The target was a (2Fe-2S) ferredoxin domain-containing protein from Candidatus Lokiarchaeota.

Target sequence: MAKIDLKICCGMNCLAHGGQELLDLVEDNPKYESFIDLTCVECQNTCGERGYNSPVVVINNQVYSNMTAQHLMKLLDKLINDLVAK

Starting nanobody, numbered sequentially along the chain: QVQLVESGGGLVRTGGSLRLSCAASGSSSSIDILKWYRQAPGLQREWIATILDDGGQWYASSVEGRFTGSRENEETVYLYLNNLEPEDTAVYYCEVLFEDDIEYYWGQGTQVTVSS

The two are predicted to dock like this:
Amino acid sequence: MAKIDLKICCGMNCLAHGGQELLDLVEDNPKYESFIDLTCVECQNTCGERGYNSPVVVINNQVYSNMTAQHLMKLLDKLINDLVAK
Amino acid sequence: QVQLVESGGGLVRTGGSLRLSCAASGSSSSIDILKWYRQAPGLQREWIATILDDGGQWYASSVEGRFTGSRENEETVYLYLNNLEPEDTAVYYCEVLFEDDIEYYWGQGTQVTVSS
């Protein structure tokens, strides 16, 4: 069964600037457990040089900086709906 | 029924600009998520942008700062391509999900050619 690849930057600065909220949202929601392959990754340089691009996530190799909980849920829910439709 | 048409491609010199459009017809609901991809000959299709109906926008690092998406209305989204380089030569595609749909739709693509 195909899963959505989600990487969340778990560097200290990213977690402090919204990353912890995103991590909790995905880990605490049972509907995501069957569809999301969540990985905690070190800083990917997309947030380090600019300092304020946190939080950064990667969804199926597509990089999203300044991600919010609202936008992450929207993207994940639609990807899950696509997998279920198949 | 649902049709997606990309347009606006063409031949342009290095440093030039183009505006691509992705226009949807036949849907009873508005565009929810739109992604732009491109595919150069012999390469895999590359994601370049995601544009949401609420204003969220993200770009691949290869085009960030040069390409800008803009939602014209519920059925049309533009992609402005600025400071074009020969490596931007590709067929550009939009992929669209409508608000009340679970199925993504693709257009046929529009060719962008950047001469040096």
């Amino acid at each position: 069964m195909a899963k959505i690849d989600l990487k969340i930057c778990c560097g200290m600065n990213c977690l402090a600037h919204g990353g912890q909220e995103l991590l909790d949202l995905v880990e605490d929601n049972p509907k995501y457990e069957s569809f999301i392959d969540l990985t905690c990754v070190e800083c990917q340089n997309t947030c380090g040089e600019r300092g304020y691009n946190s939080p950064v996530v990667v969804i199926n190799n597509q990089v999203y900086s300044n991600m919010t909980a609202q936008h992450l849920m929207k993207l994940l829910d639609k990807l899950i709906n696509d997998l279920v439709a198949k | 029924q649902v049709q997606l048409v990309e347009s606006g491609g063409g031949l342009v010199r290095t440093g030039g600009s183009l505006r691509l459009s992705c226009a949807a017809s036949g849907s009873s609901s508005s565009i929810d998520i739109l992604k732009w991809y491109r595919q150069a000959p012999g390469l895999q299709r590359e994601w370049i942008a995601t544009i949401l109906d609420d204003g969220g926008q993200w770009y691949a690092s290869s085009v960030e700062g040069r390409f800008t998406g803009s939602r014209e209305n519920e059925e049309t989204v533009y992609l402005y391509l600025n400071n074009l380089e020969p490596e931007d030569t590709a067929v550009y595609y939009c992929e669209v999900l409508f608000e009340d749909d679970i199925e993504y739709y693709w257009g046929q693509g529009t060719q962008v050619t950047v001469s040096s």

All structures and binding effects here were computed rather than measured, and they may be mistaken.

Round 1 tried D32Y, and the variant was predicted to bind the target worse. In CDR1, the binder's Asp32 had formed salt bridges with target Lys74 and Lys78. Neutral tyrosine cannot pair with those charges, a plausible cause, though the variant could not be placed reliably. The starting design remained the parent sequence.

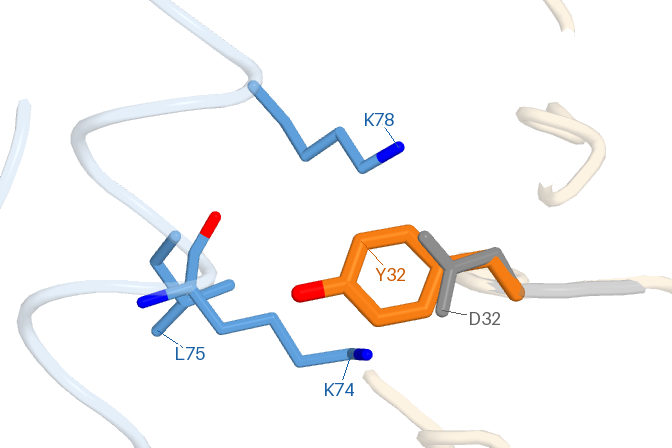
D32Y overlaid on the parent's pose, with the old side chain gray, the new one orange, and target Lys74, Leu75 and Lys78 blue. Only one of the repeated predictions is pictured each time, with dashes for its possible hydrogen bonds; the discussion ignores those that don't recur across predictions.

When the binder underwent L52Q and E99W in round 2, its complex was expected to form far less readily. Its CDR2 Leu52 had rested against target His71 and Lys74, while its CDR3 Glu99 had hydrogen-bonded through the backbone to target Lys78. No dependable structure emerged, and either glutamine's polarity or tryptophan's bulk could have been responsible.

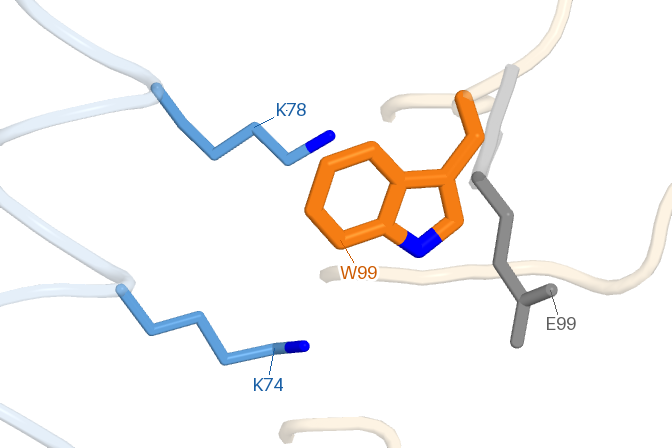
E99W overlaid on the parent's pose, near target Lys74 and Lys78.

With D32E and Y104W in round 3, computed binding came out weaker than for the parent sequence. Glutamate kept the charge that had paired with target Lys74 and Lys78 but lengthened its reach, and tryptophan enlarged the CDR3 ring that had touched target Asp82. The new geometry was uncertain, so either larger side chain might have fitted poorly.

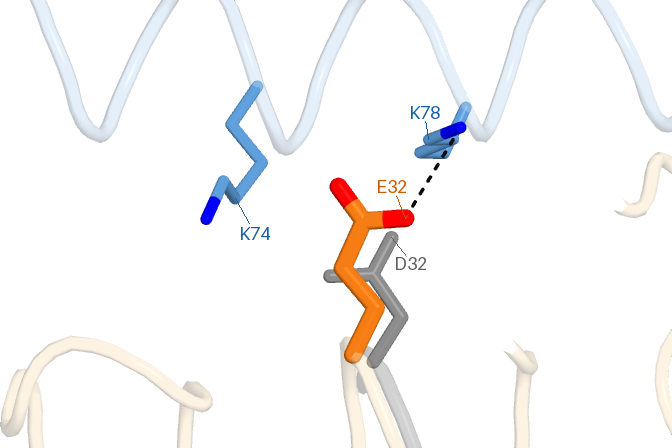
D32E beside target Lys74 and Lys78.

Given L52R in round 4, the model expected greatly diminished binding. The swap put a positive charge where leucine had lain against target His71 and Lys74. No convincing pose resulted, but lost nonpolar packing and repulsion from that lysine were both reasonable explanations.

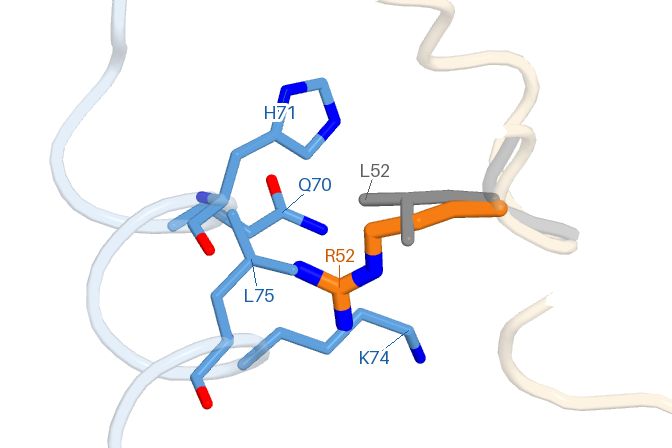
L52R overlaid on the parent's pose, among target Gln70, His71, Lys74 and Leu75.

In round 5, the model suggested that I33D and T50M left affinity far lower than before. The binder's CDR1 Ile33 had leaned on target Lys78, and its CDR2 Thr50 had both touched and hydrogen-bonded to target Tyr64. Aspartate offered less nonpolar surface and methionine lacked the hydroxyl. Either could have mattered, and the new contacts were unresolved.

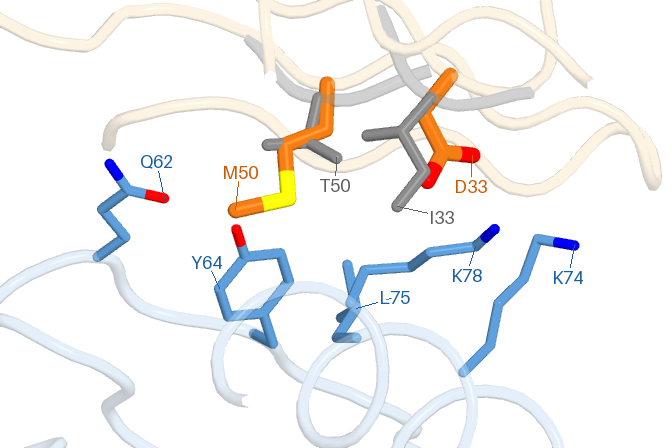
I33D and T50M overlaid on the parent's pose, near target Tyr64, Leu75 and Lys78.

The I33S and W58H variant of round 6 lost much of its predicted affinity. The binder's CDR2 Trp58 had spread across target Tyr64, Ser65, Met67 and His71 and hydrogen-bonded to the Ser65 backbone. Shrinking it, along with the isoleucine beside target Lys78, probably removed considerable buried surface, although the model settled on no clear arrangement.

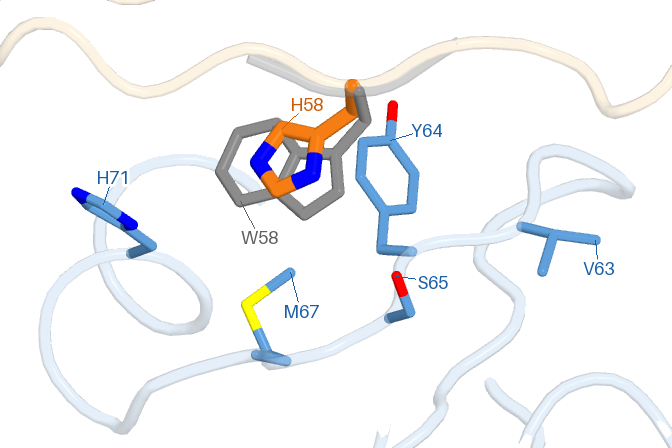
W58H overlaid on the parent's pose, against target Tyr64, Ser65, Met67 and His71.

Round 7 brought D54G, and this variant was predicted to bind far worse. In CDR2, the binder's Asp54 had hydrogen-bonded to target His71. Glycine removed that side chain and may also have loosened the loop. Without a trustworthy pose the mechanism stayed open, but the cost belonged to this one swap.

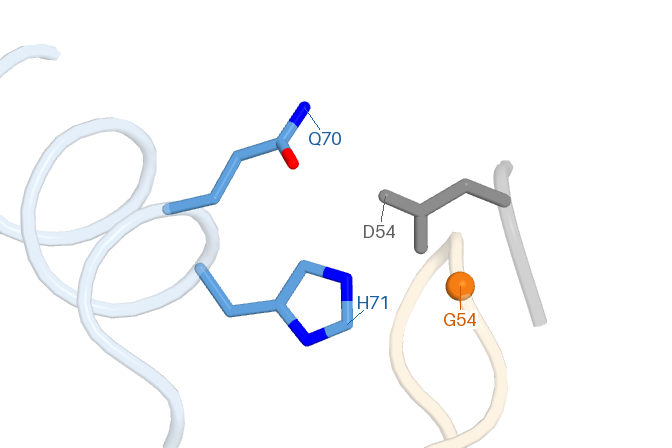
D54G beside target Gln70 and His71.

After D32L and T50M in round 8, the complex was expected to form much less readily. The binder gave up the charge facing target Lys74 and Lys78 and the hydroxyl facing target Tyr64, and its placement became doubtful. T50M had now featured in two large losses, but never alone, so its share was unknown.

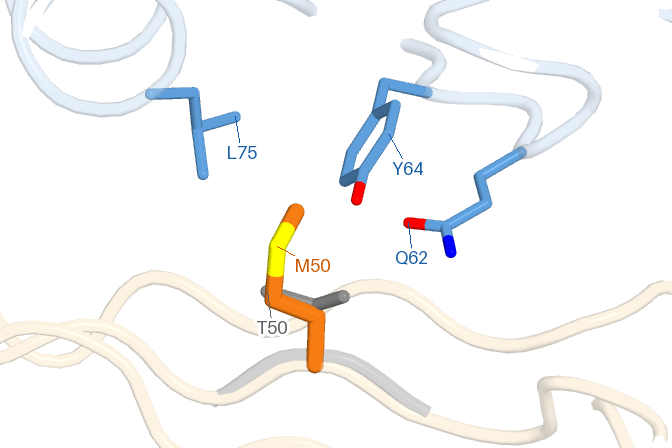
T50M overlaid on the parent's pose, near target Gln62, Tyr64 and Leu75.

With K35R in round 9, modelled binding came out far weaker than for the parent sequence. The binder's CDR1 Lys35 had hydrogen-bonded to Gln62 on a target strand. Arginine preserved the charge, so its broader tip was the likelier problem, though no reliable structure was available to show it.

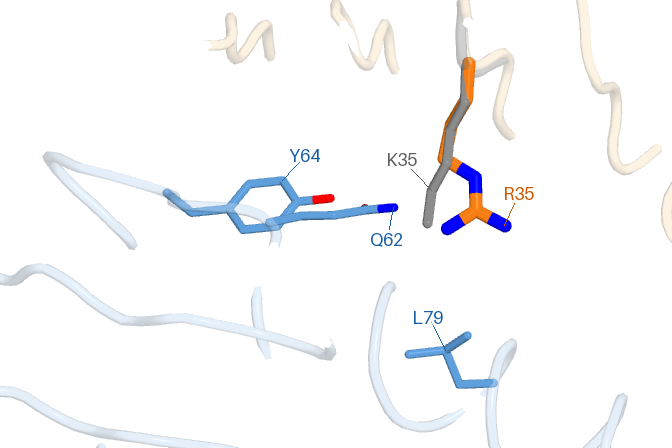
K35R overlaid on the parent's pose, near target Gln62, Tyr64 and Leu79.

Given L52Q and D53S in round 10, expected binding was sharply diminished. Both binder residues had engaged target Lys74, Asp53 by a salt bridge and Leu52 by packing that extended to target His71. The pose was uncertain, but the pair plausibly weakened the hold on both the lysine's charged tip and its hydrocarbon stem.

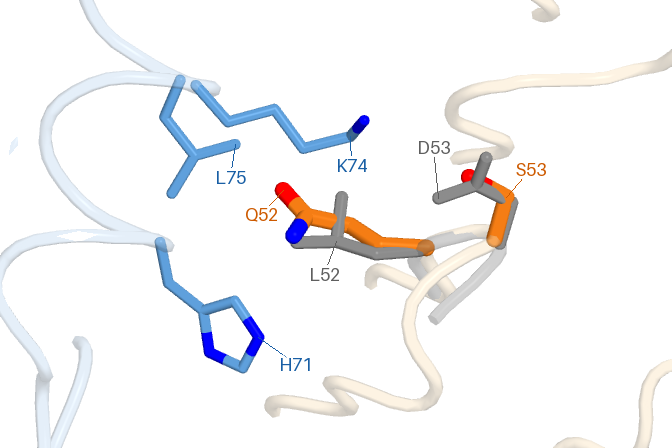
L52Q and D53S overlaid on the parent's pose, near target His71, Lys74 and Leu75.

In round 11, the model suggested that L97A left affinity higher than before. In CDR3, alanine still touched target Lys78, as leucine had. That lysine also gained hydrogen bonds from the backbones of binder Phe98 and Asp101, and packing from binder Tyr104. The smaller side chain apparently let the loop close around it. This variant became the parent sequence.

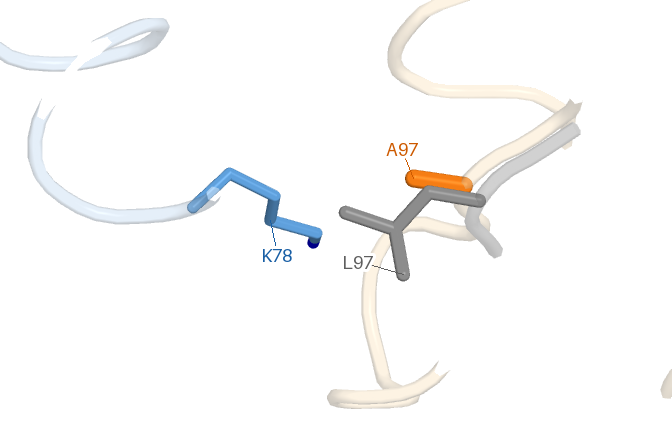
L97A beside target Lys78.

The K35L and Y104L variant of round 12 lost a great deal of predicted affinity. Binder Leu35 could not make lysine's hydrogen bond and only grazed target Gln62 and Tyr64. Binder Leu104 kept tyrosine's contact with target Asp82 but lost that with Lys78. Both losses may have contributed.

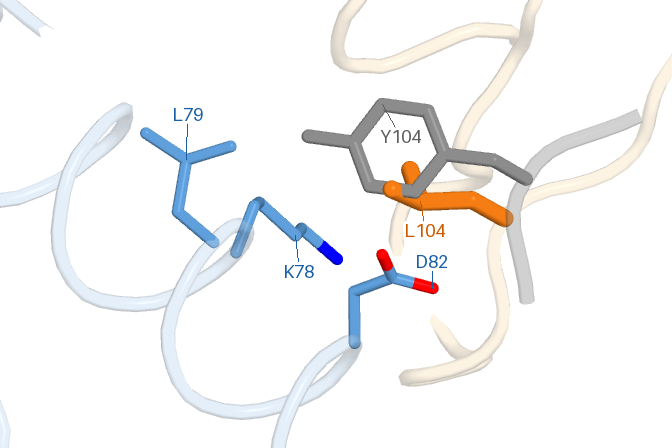
Y104L near target Lys78, Leu79 and Asp82.

Round 13 tried L52E, which was predicted to bind far worse. Glutamate might have paired with target Lys74, yet no credible pose emerged. Positive and negative replacements had now each fared badly alone, suggesting that leucine's nonpolar fit against target His71 and Lys74 was what counted.

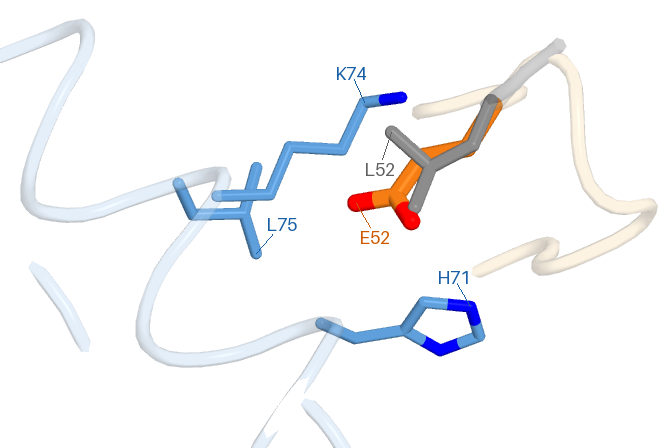
L52E overlaid on the parent's pose, near target His71, Lys74 and Leu75.

When the binder underwent I102Y and E103P in round 14, its complex was expected to form more readily. Its CDR3 Ile102 had touched target Asn81 and Ala85, whereas tyrosine kept only Asn81. Proline merely brushed target Asp82, replacing a glutamate with no steady contact, but binder Tyr104 gained a backbone hydrogen bond to that aspartate. A stiffer or less negative loop may have helped, though neither swap was isolated. Both were carried forward.

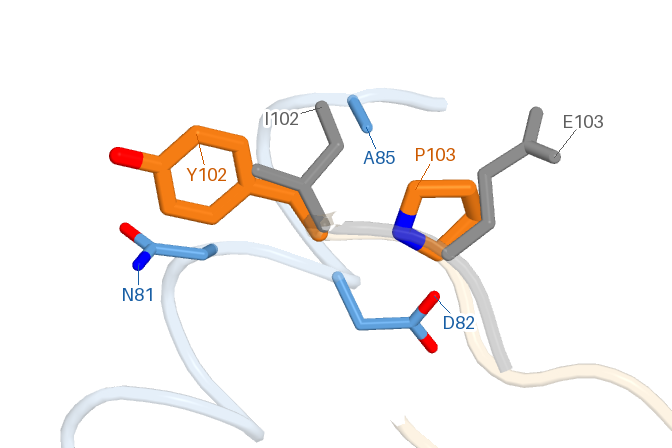
I102Y and E103P near target Asn81, Asp82 and Ala85.

With F98L and Y104H in round 15, computed binding came out stronger than for the parent sequence. Binder Leu98 kept the backbone bond to target Lys78. Binder His104 traded packing on that lysine for a hydrogen bond to its backbone and retained both contacts with target Asp82.

Elsewhere, binder Lys35 gained packing against target Gln62, binder Asp101 lost its bond to target Lys78, and binder Glu95 came near the like-charged target Asp82. The gains presumably outweighed these costs, and both swaps entered the parent sequence.

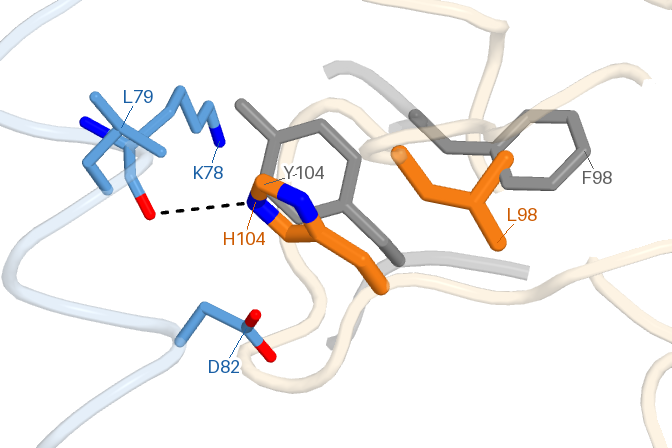
F98L and Y104H near target Lys78, Leu79 and Asp82.

Given L98R and D101G in round 16, the model expected greatly diminished binding. Binder Arg98 lost the backbone bond to target Lys78, while Gly101 exchanged a faint contact with that lysine for equally faint ones with target Asn81, Asp82 and Ala85. Binder Asp32 and Ile33 also let go of target Lys74, suggesting that a disturbance in CDR3 had spread to CDR1.

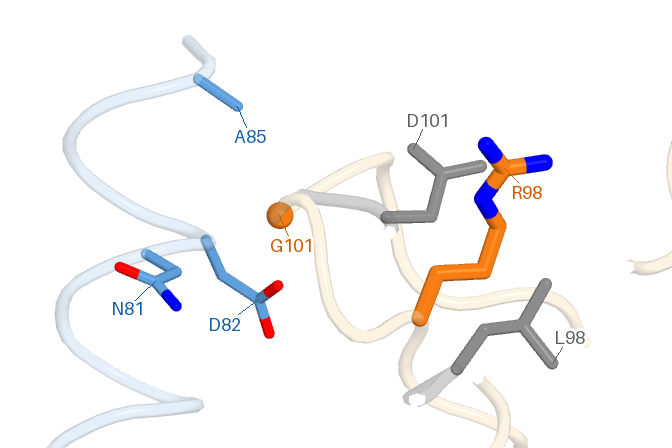
L98R and D101G near target Asn81, Asp82 and Ala85.

In round 17, the model suggested that I33V and H104K left affinity far lower. Binder Ile33 had nestled against target Lys74, Leu75 and Lys78, and binder His104 had bonded to target Lys78 and Asp82. Valine may have left a gap, or the new lysine may have repelled the target's. The pose was too uncertain to tell.

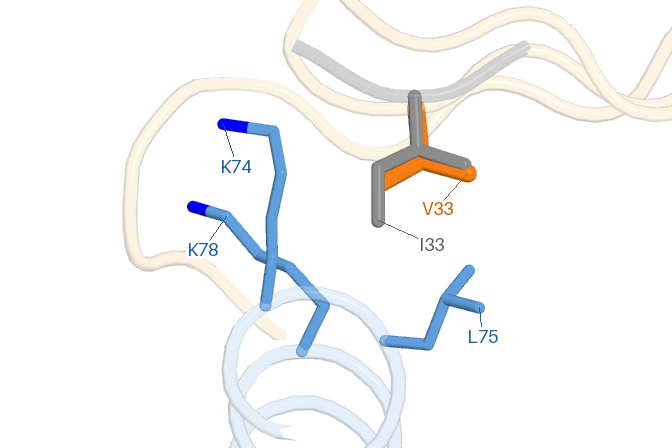
I33V overlaid on the parent's pose, against target Lys74, Leu75 and Lys78.

The D32W and H104D variant of round 18 lost predicted affinity. Binder Trp32 lay against target Lys74 and Lys78 in place of two salt bridges. New bridges joined binder Asp104 to target Lys78 and binder Asp54 to target Lys74. However, Asp104 lacked histidine's hydrogen bonds and sat near the negative target Asp82, and binder Leu98 lost its backbone bond. The new bridges apparently did not compensate.

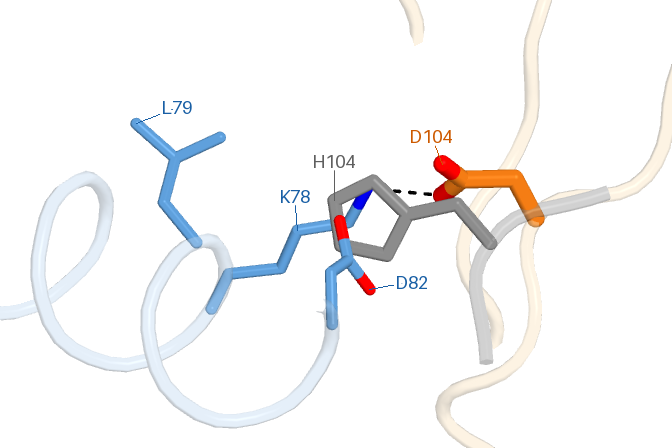
H104D near target Lys78, Leu79 and Asp82.

Round 19 brought G56H and W58K, and the variant was predicted to bind far worse. In CDR2, binder Gly56 had only skimmed target His71, while Trp58 had covered target Tyr64, Ser65, Met67 and His71. No reliable pose emerged. Losing the broad ring was a likely cause, as in round 6, though the added histidine could have crowded the site.

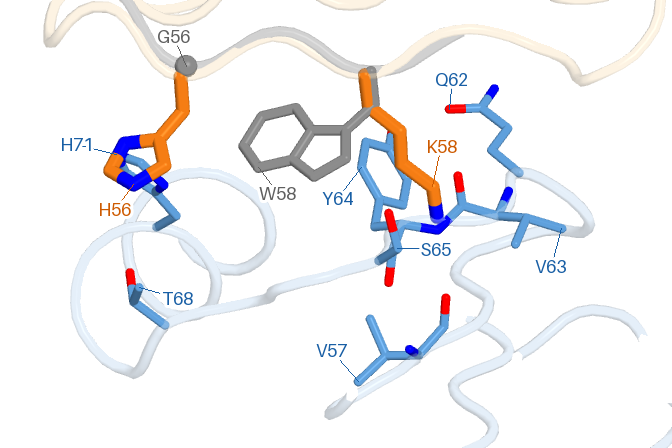
G56H and W58K overlaid on the parent's pose, near target Tyr64, Ser65 and His71.

The best design came from round 15 and carried L97A, F98L, I102Y, E103P and Y104H, all in CDR3. It was predicted to bind far better than the start, with a confidently modelled interface.

Final sequence: QVQLVESGGGLVRTGGSLRLSCAASGSSSSIDILKWYRQAPGLQREWIATILDDGGQWYASSVEGRFTGSRENEETVYLYLNNLEPEDTAVYYCEVALEDDYPHYWGQGTQVTVSS

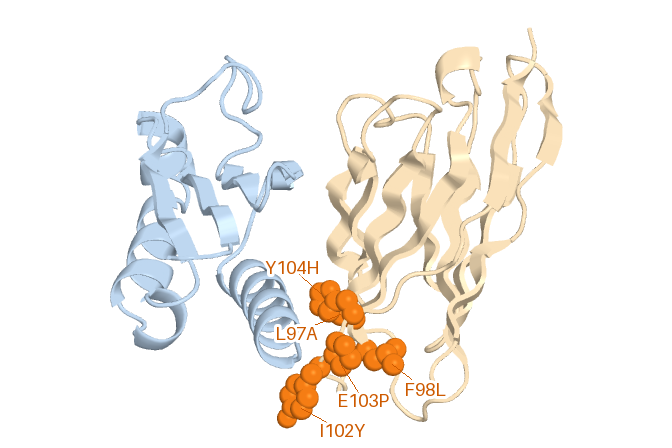
The final complex, with the target pale blue, the binder pale orange and the side chains that differ from the start as orange spheres.

Overall, the predictions favored a binder that met the target's helical Lys74 and Lys78 with both charge and packing, using aspartates at 32 and 53 and nonpolar Ile33 and Leu52. They favored keeping binder Asp54 for target His71, and binder Thr50 and the broad Trp58 around target Tyr64. Binder Lys35 held target Gln62, alongside the untested framework residues Tyr37 and Trp47. In CDR3, they preferred a small residue at 97 and the combination of Leu98, Tyr102, Pro103 and His104, in a loop making backbone hydrogen bonds to target Lys78 and Asp82.

Single swaps argued against tyrosine at binder position 32, arginine at 35, either charge at 52 and glycine at 54. Less decisively, since the swaps came in pairs, the predictions disfavored shrinking Ile33, replacing Thr50, Asp53 or Trp58, and putting a charged side chain at 98 or 104.